The target is an acyl carrier protein from Streptomyces, or possibly one domain of it. Such proteins hold growing acyl chains during fatty acid and polyketide synthesis.

Target sequence: MSHDLVKDLVVRTAADVLGVRPEDVAQAGDLTEFSTYTSFRALDIVESLEQHLGVEVDAPDLIPHNLRRIDALCRMFRPRAESGPAQMPKEPHGV

The site centres on a helical stretch where hydrophobic F40 and L43 lie beside R41 and the acidic D44, E47 and E50. D16 and V17 flank it on one side, and a loop carrying E56 and A59 on the other.

The binder is an antibody Fv with this starting sequence: VH: QVQLVQSGAEVKKPGSSVKVSCKASGYTFSSRVMHWVRQAPGQGLEWIGYILLLFGKIEYNQKFKDKATITADESTNTAYMELSSLRSEDTAVYYCARGSGRFSYWGQGTLVTVSS VL: DIQMTQSPSTLSASVGDRVTITCSASSSIFNVHWYQQKPGKAPKLLIYTTSNLASGVPARFSGSGSGTEFTLTISSLQPDDFATYYCHQYNHPSWTFGQGTKVEVK

Predicted complex (target, then binder):
Amino acid sequence: MSHDLVKDLVVRTAADVLGVRPEDVAQAGDLTEFSTYTSFRALDIVESLEQHLGVEVDAPDLIPHNLRRIDALCRMFRPRAESGPAQMPKEPHGV
Amino acid sequence: QVQLVQSGAEVKKPGSSVKVSCKASGYTFSSRVMHWVRQAPGQGLEWIGYILLLFGKIEYNQKFKDKATITADESTNTAYMELSSLRSEDTAVYYCARGSGRFSYWGQGTLVTVSS
Amino acid sequence: DIQMTQSPSTLSASVGDRVTITCSASSSIFNVHWYQQKPGKAPKLLIYTTSNLASGVPARFSGSGSGTEFTLTISSLQPDDFATYYCHQYNHPSWTFGQGTKVEVK
């Protein structure tokens, strides 16, 4: 994964917001593993990424599953590189 | 572009109430946190509370729990803050602001003057 | 409750000066945000998460710090920078702002 700049950014941003080491975030399956995790800080991670990247994610993507997993956060922010007909099966339902 | 447009200035008598509005545009209103912040004349900023429809949450600074009531109307993309039992020390500019941990977007402010 | 104390409360400076504003927290926190406010205007987000410039903020602004001590620096003050600056913590309940630092013309 030598060119996964989005993952590097997501890991560092989550670590900064949660007050934990990036190495621990990179190895976590779920950000709720950290005692500092709250739903508010989960949104703060998203908003920090939005500010840094100059984008705003769609409201349906703002669901608990997408907010607490590094792979899901990466999917929200990485442009779809897939050339095939399949998109991610589910766009998150924000409300 | 995200915009927050607040209702106009109000002059109120002590003991009355006022409801300030904040109309949002440029994003999905229910998906983001809307805060209320006040600034008394010549003073700093003071957080009042927030509403987040996405998670069904409303929270208040304990100082304002009996003073302010925060609501929203999703059909009009409008947040409201009602101040009750107004006193002269409630004279301030009241701002709405969007953001979870940082206030990236601010309304223009609504001056509420409570004449003694 | 976390108290945020800014220093100085007022700062007189000239265009071209290096300006440093400090923000002290009563107990350890992760990060602060900085806001700029001009008279009659709403605050504007300047720096988020201690050191990141908000969109459209000139590179002469910078932030640093950790724990209980945080700084905002303007490397070469410009006419547009005369304003009041607020630090803000939200890491702990009862989110609080510093009392503000007014940067005014010398």
């Amino acid at each position: 994964m030598s060119h996964d700049l989005v993952k590097d950014l997501v890991v560092r941003t989550a670590a900064d917001v949660l007050g934990v080491r990036p190495e621990d975030v990179a190895q976590a399956g779920d950000l709720t593993e950290f005692s500092t995790y709250t739903s508010f800080r989960a949104l703060d991670i998203v908003e920090s990424l939005e500010q840094h990247l100059g984008v705003e994610v769609d409201a349906p993507d703002l669901i608990p599953h997408n907010l607490r997993r590094i792979d899901a956060l990466c999917r929200m922010f990485r442009p779809r590189a897939e050339s095939g007909p399949a998109q991610m099966p589910k766009e998150p339902h924000g409300v | 572009q995200v915009q927050l447009v607040q209702s106009g200035a109000e002059v109120k008598k002590p003991g009355s109430s006022v409801k300030v509005s904040c109309k949002a545009s440029g994003y999905t209103f229910s998906s983001r946190v809307m805060h209320w912040v006040r600034q008394a004349p010549g003073q700093g900023l003071e957080w009042i509370g927030y509403i987040l429809l996405l998670f069904g949450k409303i929270e208040y600074n304990q100082k304002f729990k009996d003073k302010a009531t925060i609501t929203a109307d999703e059909s009009t993309n409008t947040a409201y803050m009602e101040l009750s039992s107004l006193r002269s020390e409630d004279t301030a500019v009241y701002y709405c602001a969007r953001g979870s941990g940082r206030f990236s977007y601010w309304g223009q402010g609504t001056l509420v003057t409570v004449s003694s | 409750d976390i108290q945020m104390t800014q220093s100085p409360s007022t700062l007189s400076a000239s265009v071209g000066d290096r300006v440093t504003i400090t923000c002290s927290a009563s107990s350890s926190i992760f990060n602060v945000h900085w806001y700029q406010q001009k008279p009659g205007k709403a605050p504007k987000l300047l720096i988020y998460t201690t050191s990141n410039l908000a969109s459209g903020v000139p590179a002469r602004f910078s932030g640093s710090g950790s724990g209980t001590e945080f700084t905002l620096t303007i490397s070469s003050l410009q006419p547009d920078d005369f304003a009041t600056y607020y630090c803000h913590q939200y890491n702990h309940p009862s989110w609080t702002f510093g009392q503000g630092t007014k940067v005014e013309v010398k």

Numbering runs sequentially along each chain. Binder residues are marked VH or VL, and unmarked residues belong to the target. Each mutant is built on the best design so far, called the working design, and compared with it. However plausible they look, all structures and binding effects here are computed, not measured.

## Mutant 1: VH S100A

VH S100, in CDR-H3, rests against L43 and hydrogen bonds to E47 and the backbone of D44. What happens when VH S100A removes its hydroxyl?

Result: The mutation is expected to enhance affinity and enters the working design. Alanine packs against F40, L43 and D44 and keeps the backbone hydrogen bond to E47, while the VH G101 backbone now bonds to D44. A methyl group probably suits this partly hydrophobic spot better than a hydroxyl.

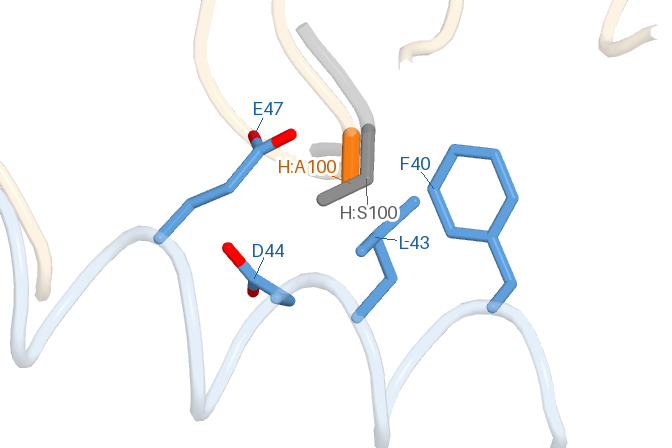
VH S100A near F40, L43, D44 and E47, with the old side chain gray, the new one orange and target residues blue. Only one of the repeated predictions is pictured each time, with dashes for its possible hydrogen bonds; only those that persist from model to model count as bonds in the text.

## Mutant 2: VH F55W, VL F30V

VH F55 in CDR-H2 touches S39 and L67, and VL F30 in CDR-L1 touches G19. How does enlarging one with VH F55W and shrinking the other with VL F30V affect the fit?

Result: This mutant is predicted to bind more tightly, and both mutations are kept. Tryptophan covers S39, F40 and L43, while valine settles against T36 and R41. The broader ring may bury the hydrophobic patch better, though either mutation could be responsible.

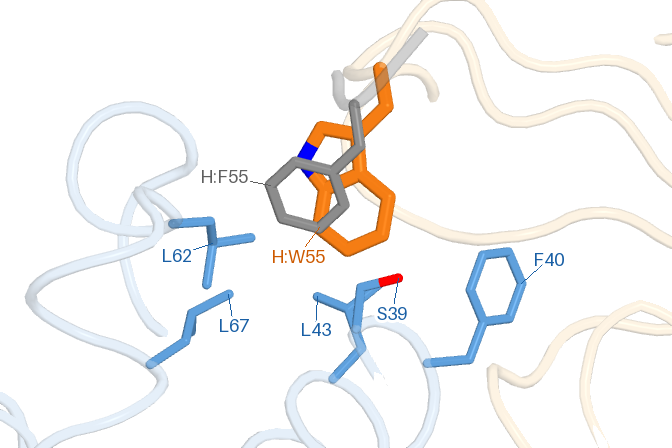
VH F55W with target residues S39, F40, L43, L62 and L67.

## Mutant 3: VL P93N

VL P93 in CDR-L3 has no lasting contact with the target. Does freeing its backbone with VL P93N matter?

Result: The predicted effect is neutral, so proline stays. Asparagine makes no stable contact either, and neighbouring VL H92 loses touch with F40.

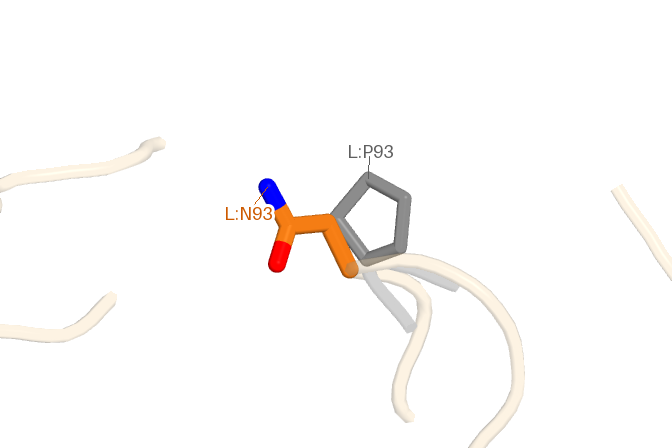
VL P93N, with no target residue near enough to draw.

## Mutant 4: VH S104R, VL T49V

VH S104 only grazes Q51, and VL T49 lies against D16. What do VH S104R and VL T49V bring to these edges?

Result: Predicted affinity is about the same, and neither is kept. Arginine packs on Q51 without finding a salt bridge, and valine touches both D16 and V17. VH R32 loses its salt bridge to E56, which may offset the added packing.

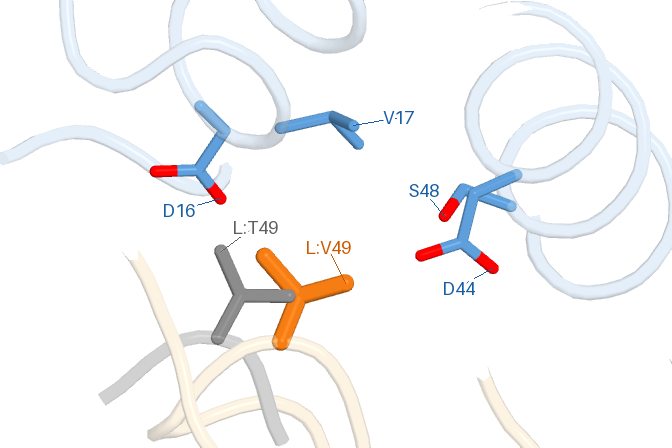
VL T49V with target residues D16, V17, D44 and S48.

## Mutant 5: VH A100N

VH A100 sits against F40, L43 and D44, its backbone bonded to E47. What follows when VH A100N places an amide there?

Result: The calculation disfavors it, and alanine remains. Asparagine hydrogen bonds to the L43 backbone but no longer packs on F40 or D44. VH W55 also leaves F40, and VH R32 loses its salt bridges to E47 and E56. The larger, polar group seems to disturb the surrounding fit.

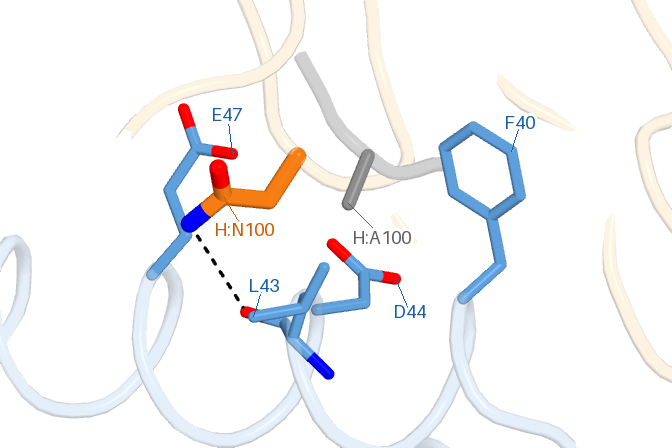
VH A100N with target residues F40, L43, D44 and E47.

## Mutant 6: VH T28H

VH T28 in CDR-H1 leans on A59. Does the imidazole ring of VH T28H change anything?

Result: No real change is predicted, and threonine stays. Histidine leans on the same A59, suggesting that this edge position has spare room but offers the ring nothing new.

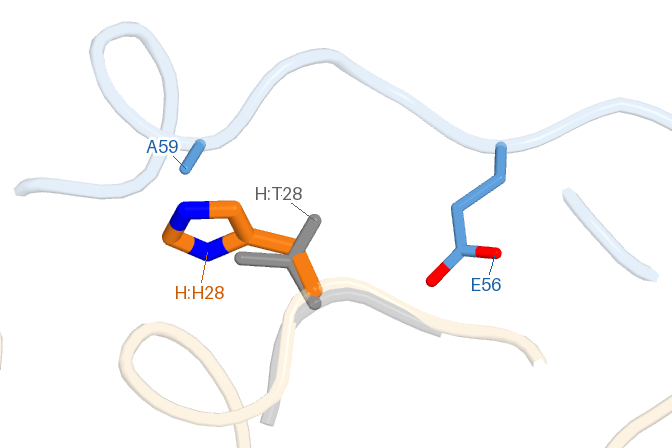
VH T28H with target residues E56 and A59.

## Mutant 7: VH G101A, VL N52R/N91L

VH G101 just brushes D44, VL N52 hydrogen bonds to D16, and VL N91 scarcely reaches R41. How does VH G101A fare together with VL N52R/N91L?

Result: The calculation shows no clear preference, so all are set aside. The new alanine packs on D44, arginine forms a salt bridge with D16, and leucine remains marginal to R41. These additions may be cancelled by losses nearby: VH A100 from D44, VH R32 from E47 and VH R102 from Q51.

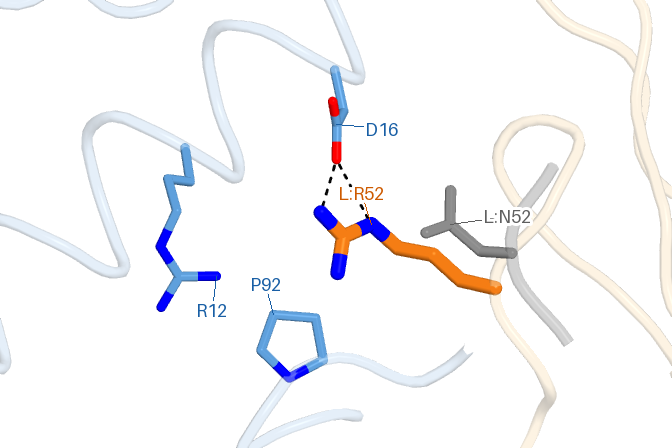
VL N52R with target residues R12, D16 and P92.

## Mutant 8: VH G99L

VH G99 makes only glancing contact with E47. What does a bulky side chain do here, as in VH G99L?

Result: Expected affinity hardly moves, and glycine is retained. Leucine is no more engaged with E47, but the binder shifts on the target. VH A100 trades L43 and D44 for Q51, and VH R98 gains a salt bridge to E47. The new arrangement apparently balances the old.

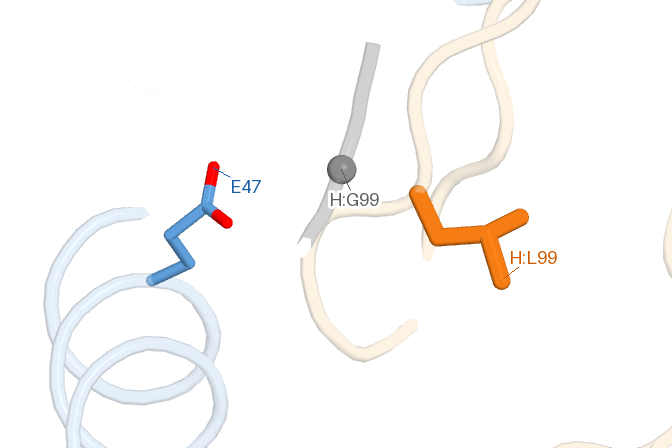
VH G99L with target residue E47.

## Mutant 9: VL N31S

VL N31 hydrogen bonds to the backbone of D16. What is the effect of shortening it with VL N31S?

Result: Binding is predicted to stay much the same, and the working design keeps asparagine. Serine has no persistent target contact, so the original bond seems to contribute little. Water can often replace an exposed hydrogen bond at small cost.

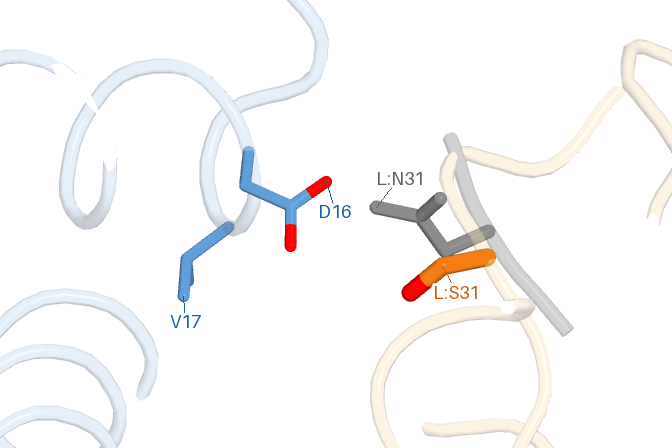
VL N31S with target residues D16 and V17.

## Mutant 10: VH A100N/R102K

VH A100 packs on F40, L43 and D44, while VH R102 forms a salt bridge with D44 and hydrogen bonds to S48 and Q51. How does VH A100N/R102K compare?

Result: This is a predicted loss, and the pair is dropped. Lysine keeps the salt bridge and the bond to S48 but misses Q51. Asparagine again bonds to the L43 backbone and gives up F40. Since VH A100N alone is disfavored, lysine need not be to blame.

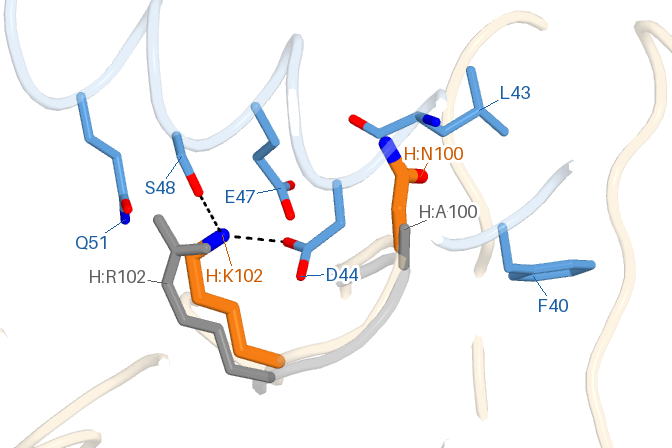
VH A100N/R102K with target residues F40, L43, D44, E47, S48 and Q51.

## Mutant 11: VH S31M, VL Y90R

VH S31 touches A59. VL Y90 packs on R41, bonds to it through its own backbone, and hydrogen bonds to D44. What comes of combining VH S31M with VL Y90R?

Result: The combination is expected to reduce affinity and is not kept. Methionine reaches L62 as well as A59. Arginine forms a salt bridge with D44 but also brings its positive charge close to R41. That repulsion is a likely cause, although neither mutation is tested alone.

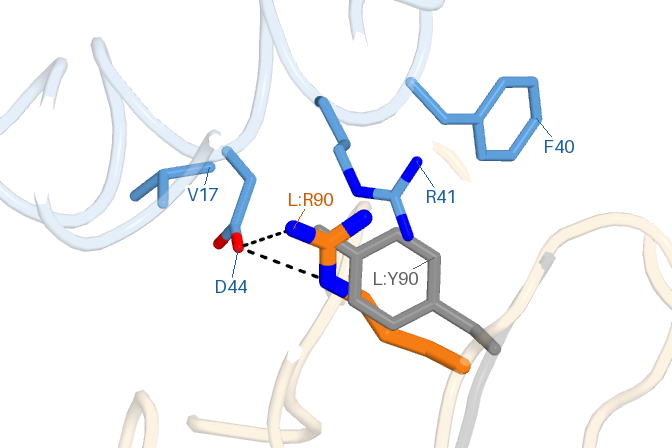
VL Y90R with target residues V17, F40, R41 and D44.

## Mutant 12: VH A100R/G101D

VH A100 nestles against F40, L43 and D44, and VH G101 lies just within reach of D44. How does the site respond to the opposite charges of VH A100R/G101D?

Result: The predicted effect is strongly negative, and both are discarded. No reliable bound arrangement emerges, so there are no new contacts to interpret. Arginine may be too large for the space, and aspartate may repel D44.

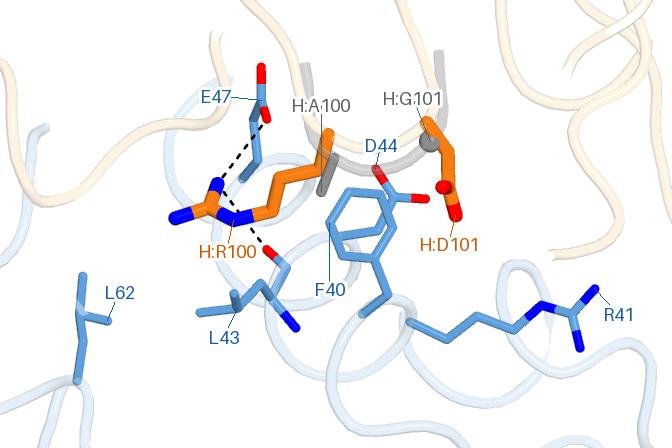
VH A100R/G101D with target residues F40, R41, L43, D44, E47 and L62.

## Mutant 13: VH L52F

VH L52 in CDR-H2 lightly touches F40 and L43. Does an aromatic ring, through VH L52F, make a difference?

Result: The two designs are predicted to bind about equally, so leucine stays. Phenylalanine packs on L43, but VH W55 loses F40 and VH R32 loses E47. The ring may simply redistribute the packing.

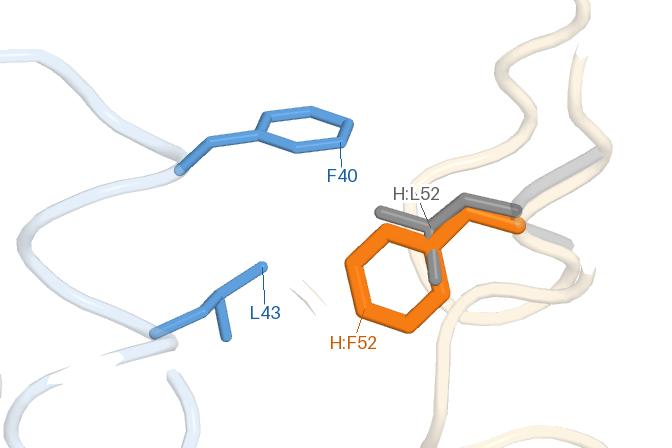
VH L52F with target residues F40 and L43.

## Mutant 14: VH Y27L/T28I, VL V30T

VH Y27 skims E56, VH T28 rests on A59, and VL V30 packs on T36 and R41. What happens with VH Y27L/T28I plus VL V30T?

Result: This mutant is predicted to bind more weakly, and nothing is carried forward. Leucine still only skims E56, isoleucine packs on E56 in place of A59, and threonine hydrogen bonds to R41 but leaves T36. VH R32 loses its salt bridges to E47 and E56. An altered CDR-H1 shape or poorer packing at VL position 30 could each contribute.

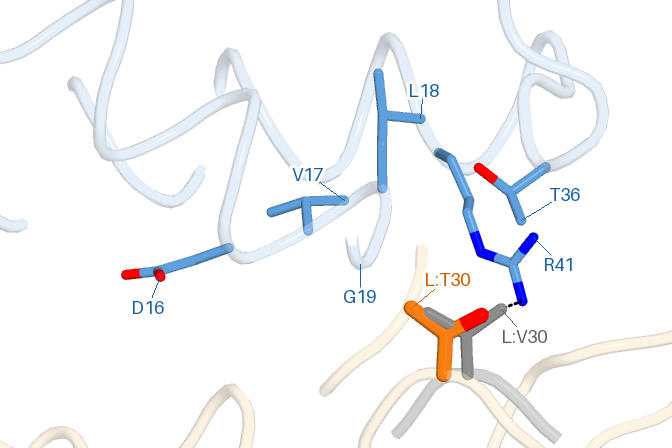
VL V30T with target residues D16, V17, L18, G19, T36 and R41.

## Mutant 15: VH S104D

VH S104 has only a faint contact with Q51. What does the negative charge of VH S104D do?

Result: The calculation is essentially indifferent, and serine is retained. Aspartate lies near the like-charged E47, yet no clear penalty follows, perhaps because water screens charges at the rim.

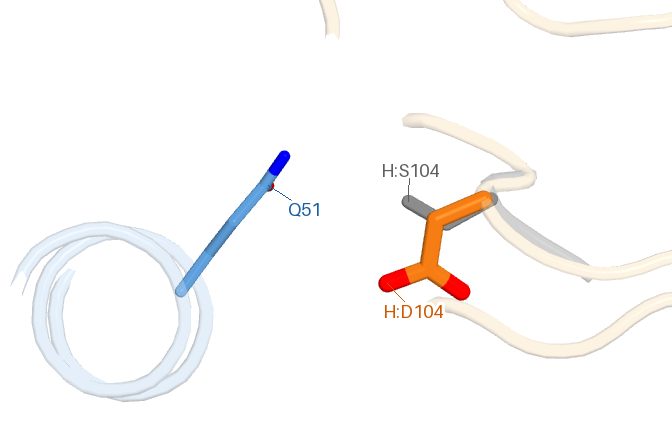
VH S104D with target residue Q51.

## Mutant 16: VH T28Y/A100W

VH T28 contacts A59, and VH A100 contacts F40, L43, D44 and E47. How do the aromatic side chains of VH T28Y/A100W fare?

Result: The predicted effect is negative, leaving the working design unchanged. Tyrosine stays on A59. Tryptophan keeps L43 and the backbone bond to E47 and reaches V46 and L62, but gives up F40 and D44. VH W55 loses F40 too. Bulk at VH position 100 is the likelier cause, though this pair cannot isolate it.

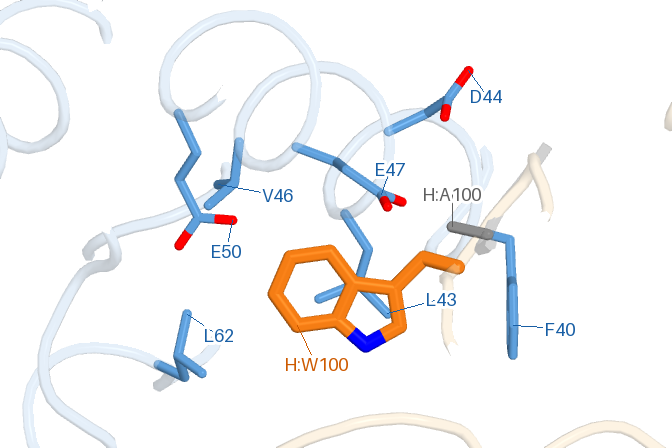
VH A100W with target residues F40, L43, D44, V46, E47, E50 and L62.

## Mutant 17: VH M34I/G101T, VL P93N

Neither VH M34 nor VL P93 holds a contact with the target, and VH G101 hardly meets D44. What is the effect of VH M34I/G101T with VL P93N?

Result: This is a predicted gain, and all three mutations join the working design. Threonine packs on F40 and D44 and hydrogen bonds to D44 through both side chain and backbone. The other new residues stay clear of the target. Threonine's mix of methyl and hydroxyl is a plausible explanation, particularly as VL P93N alone is neutral, but an indirect effect of VH M34I or of the combination remains possible.

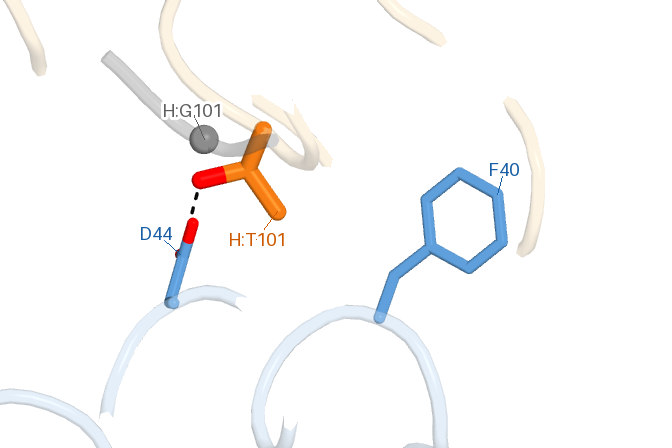
VH G101T with target residues F40 and D44.

## The final design

The best design overall carries VH M34I/F55W/S100A/G101T and VL F30V/P93N. It is predicted to bind far more tightly than the starting Fv, and its interface is modelled with confidence.

Final sequence: VH: QVQLVQSGAEVKKPGSSVKVSCKASGYTFSSRVIHWVRQAPGQGLEWIGYILLLWGKIEYNQKFKDKATITADESTNTAYMELSSLRSEDTAVYYCARGATRFSYWGQGTLVTVSS VL: DIQMTQSPSTLSASVGDRVTITCSASSSIVNVHWYQQKPGKAPKLLIYTTSNLASGVPARFSGSGSGTEFTLTISSLQPDDFATYYCHQYNHNSWTFGQGTKVEVK

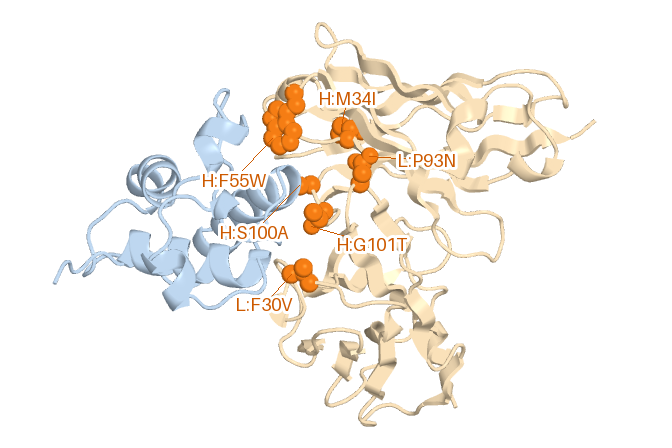
The final complex, with the target pale blue, the binder pale orange and side chains that differ from the start as orange spheres.

## What this target wants

The predictions favor a close hydrophobic cover over F40 and L43. VH V33, VH Y50 and VL W95 gather on F40, while the broad ring of VH W55 spans both residues and extends to I63 and P64. VH position 100 does best with alanine, small and nonpolar. Beside it, the favored design has threonine at VH position 101, packing on F40 while bonding to D44.

Around this core, the modelled interface pairs arginines with acids: VH R102 with D44 and E47, VH R32 with E50 and E56, and VH R98 with E56. Near R41 it uses uncharged side chains, the compact VL V30 and the aromatic VL Y90.

The calculations argue against polar or bulky residues at VH position 100 and, less directly, against an acid at VH position 101 or a positive charge beside R41. Extra contacts at the rim bring little predicted benefit, and a new hydrogen bond or salt bridge is best weighed against whatever it displaces.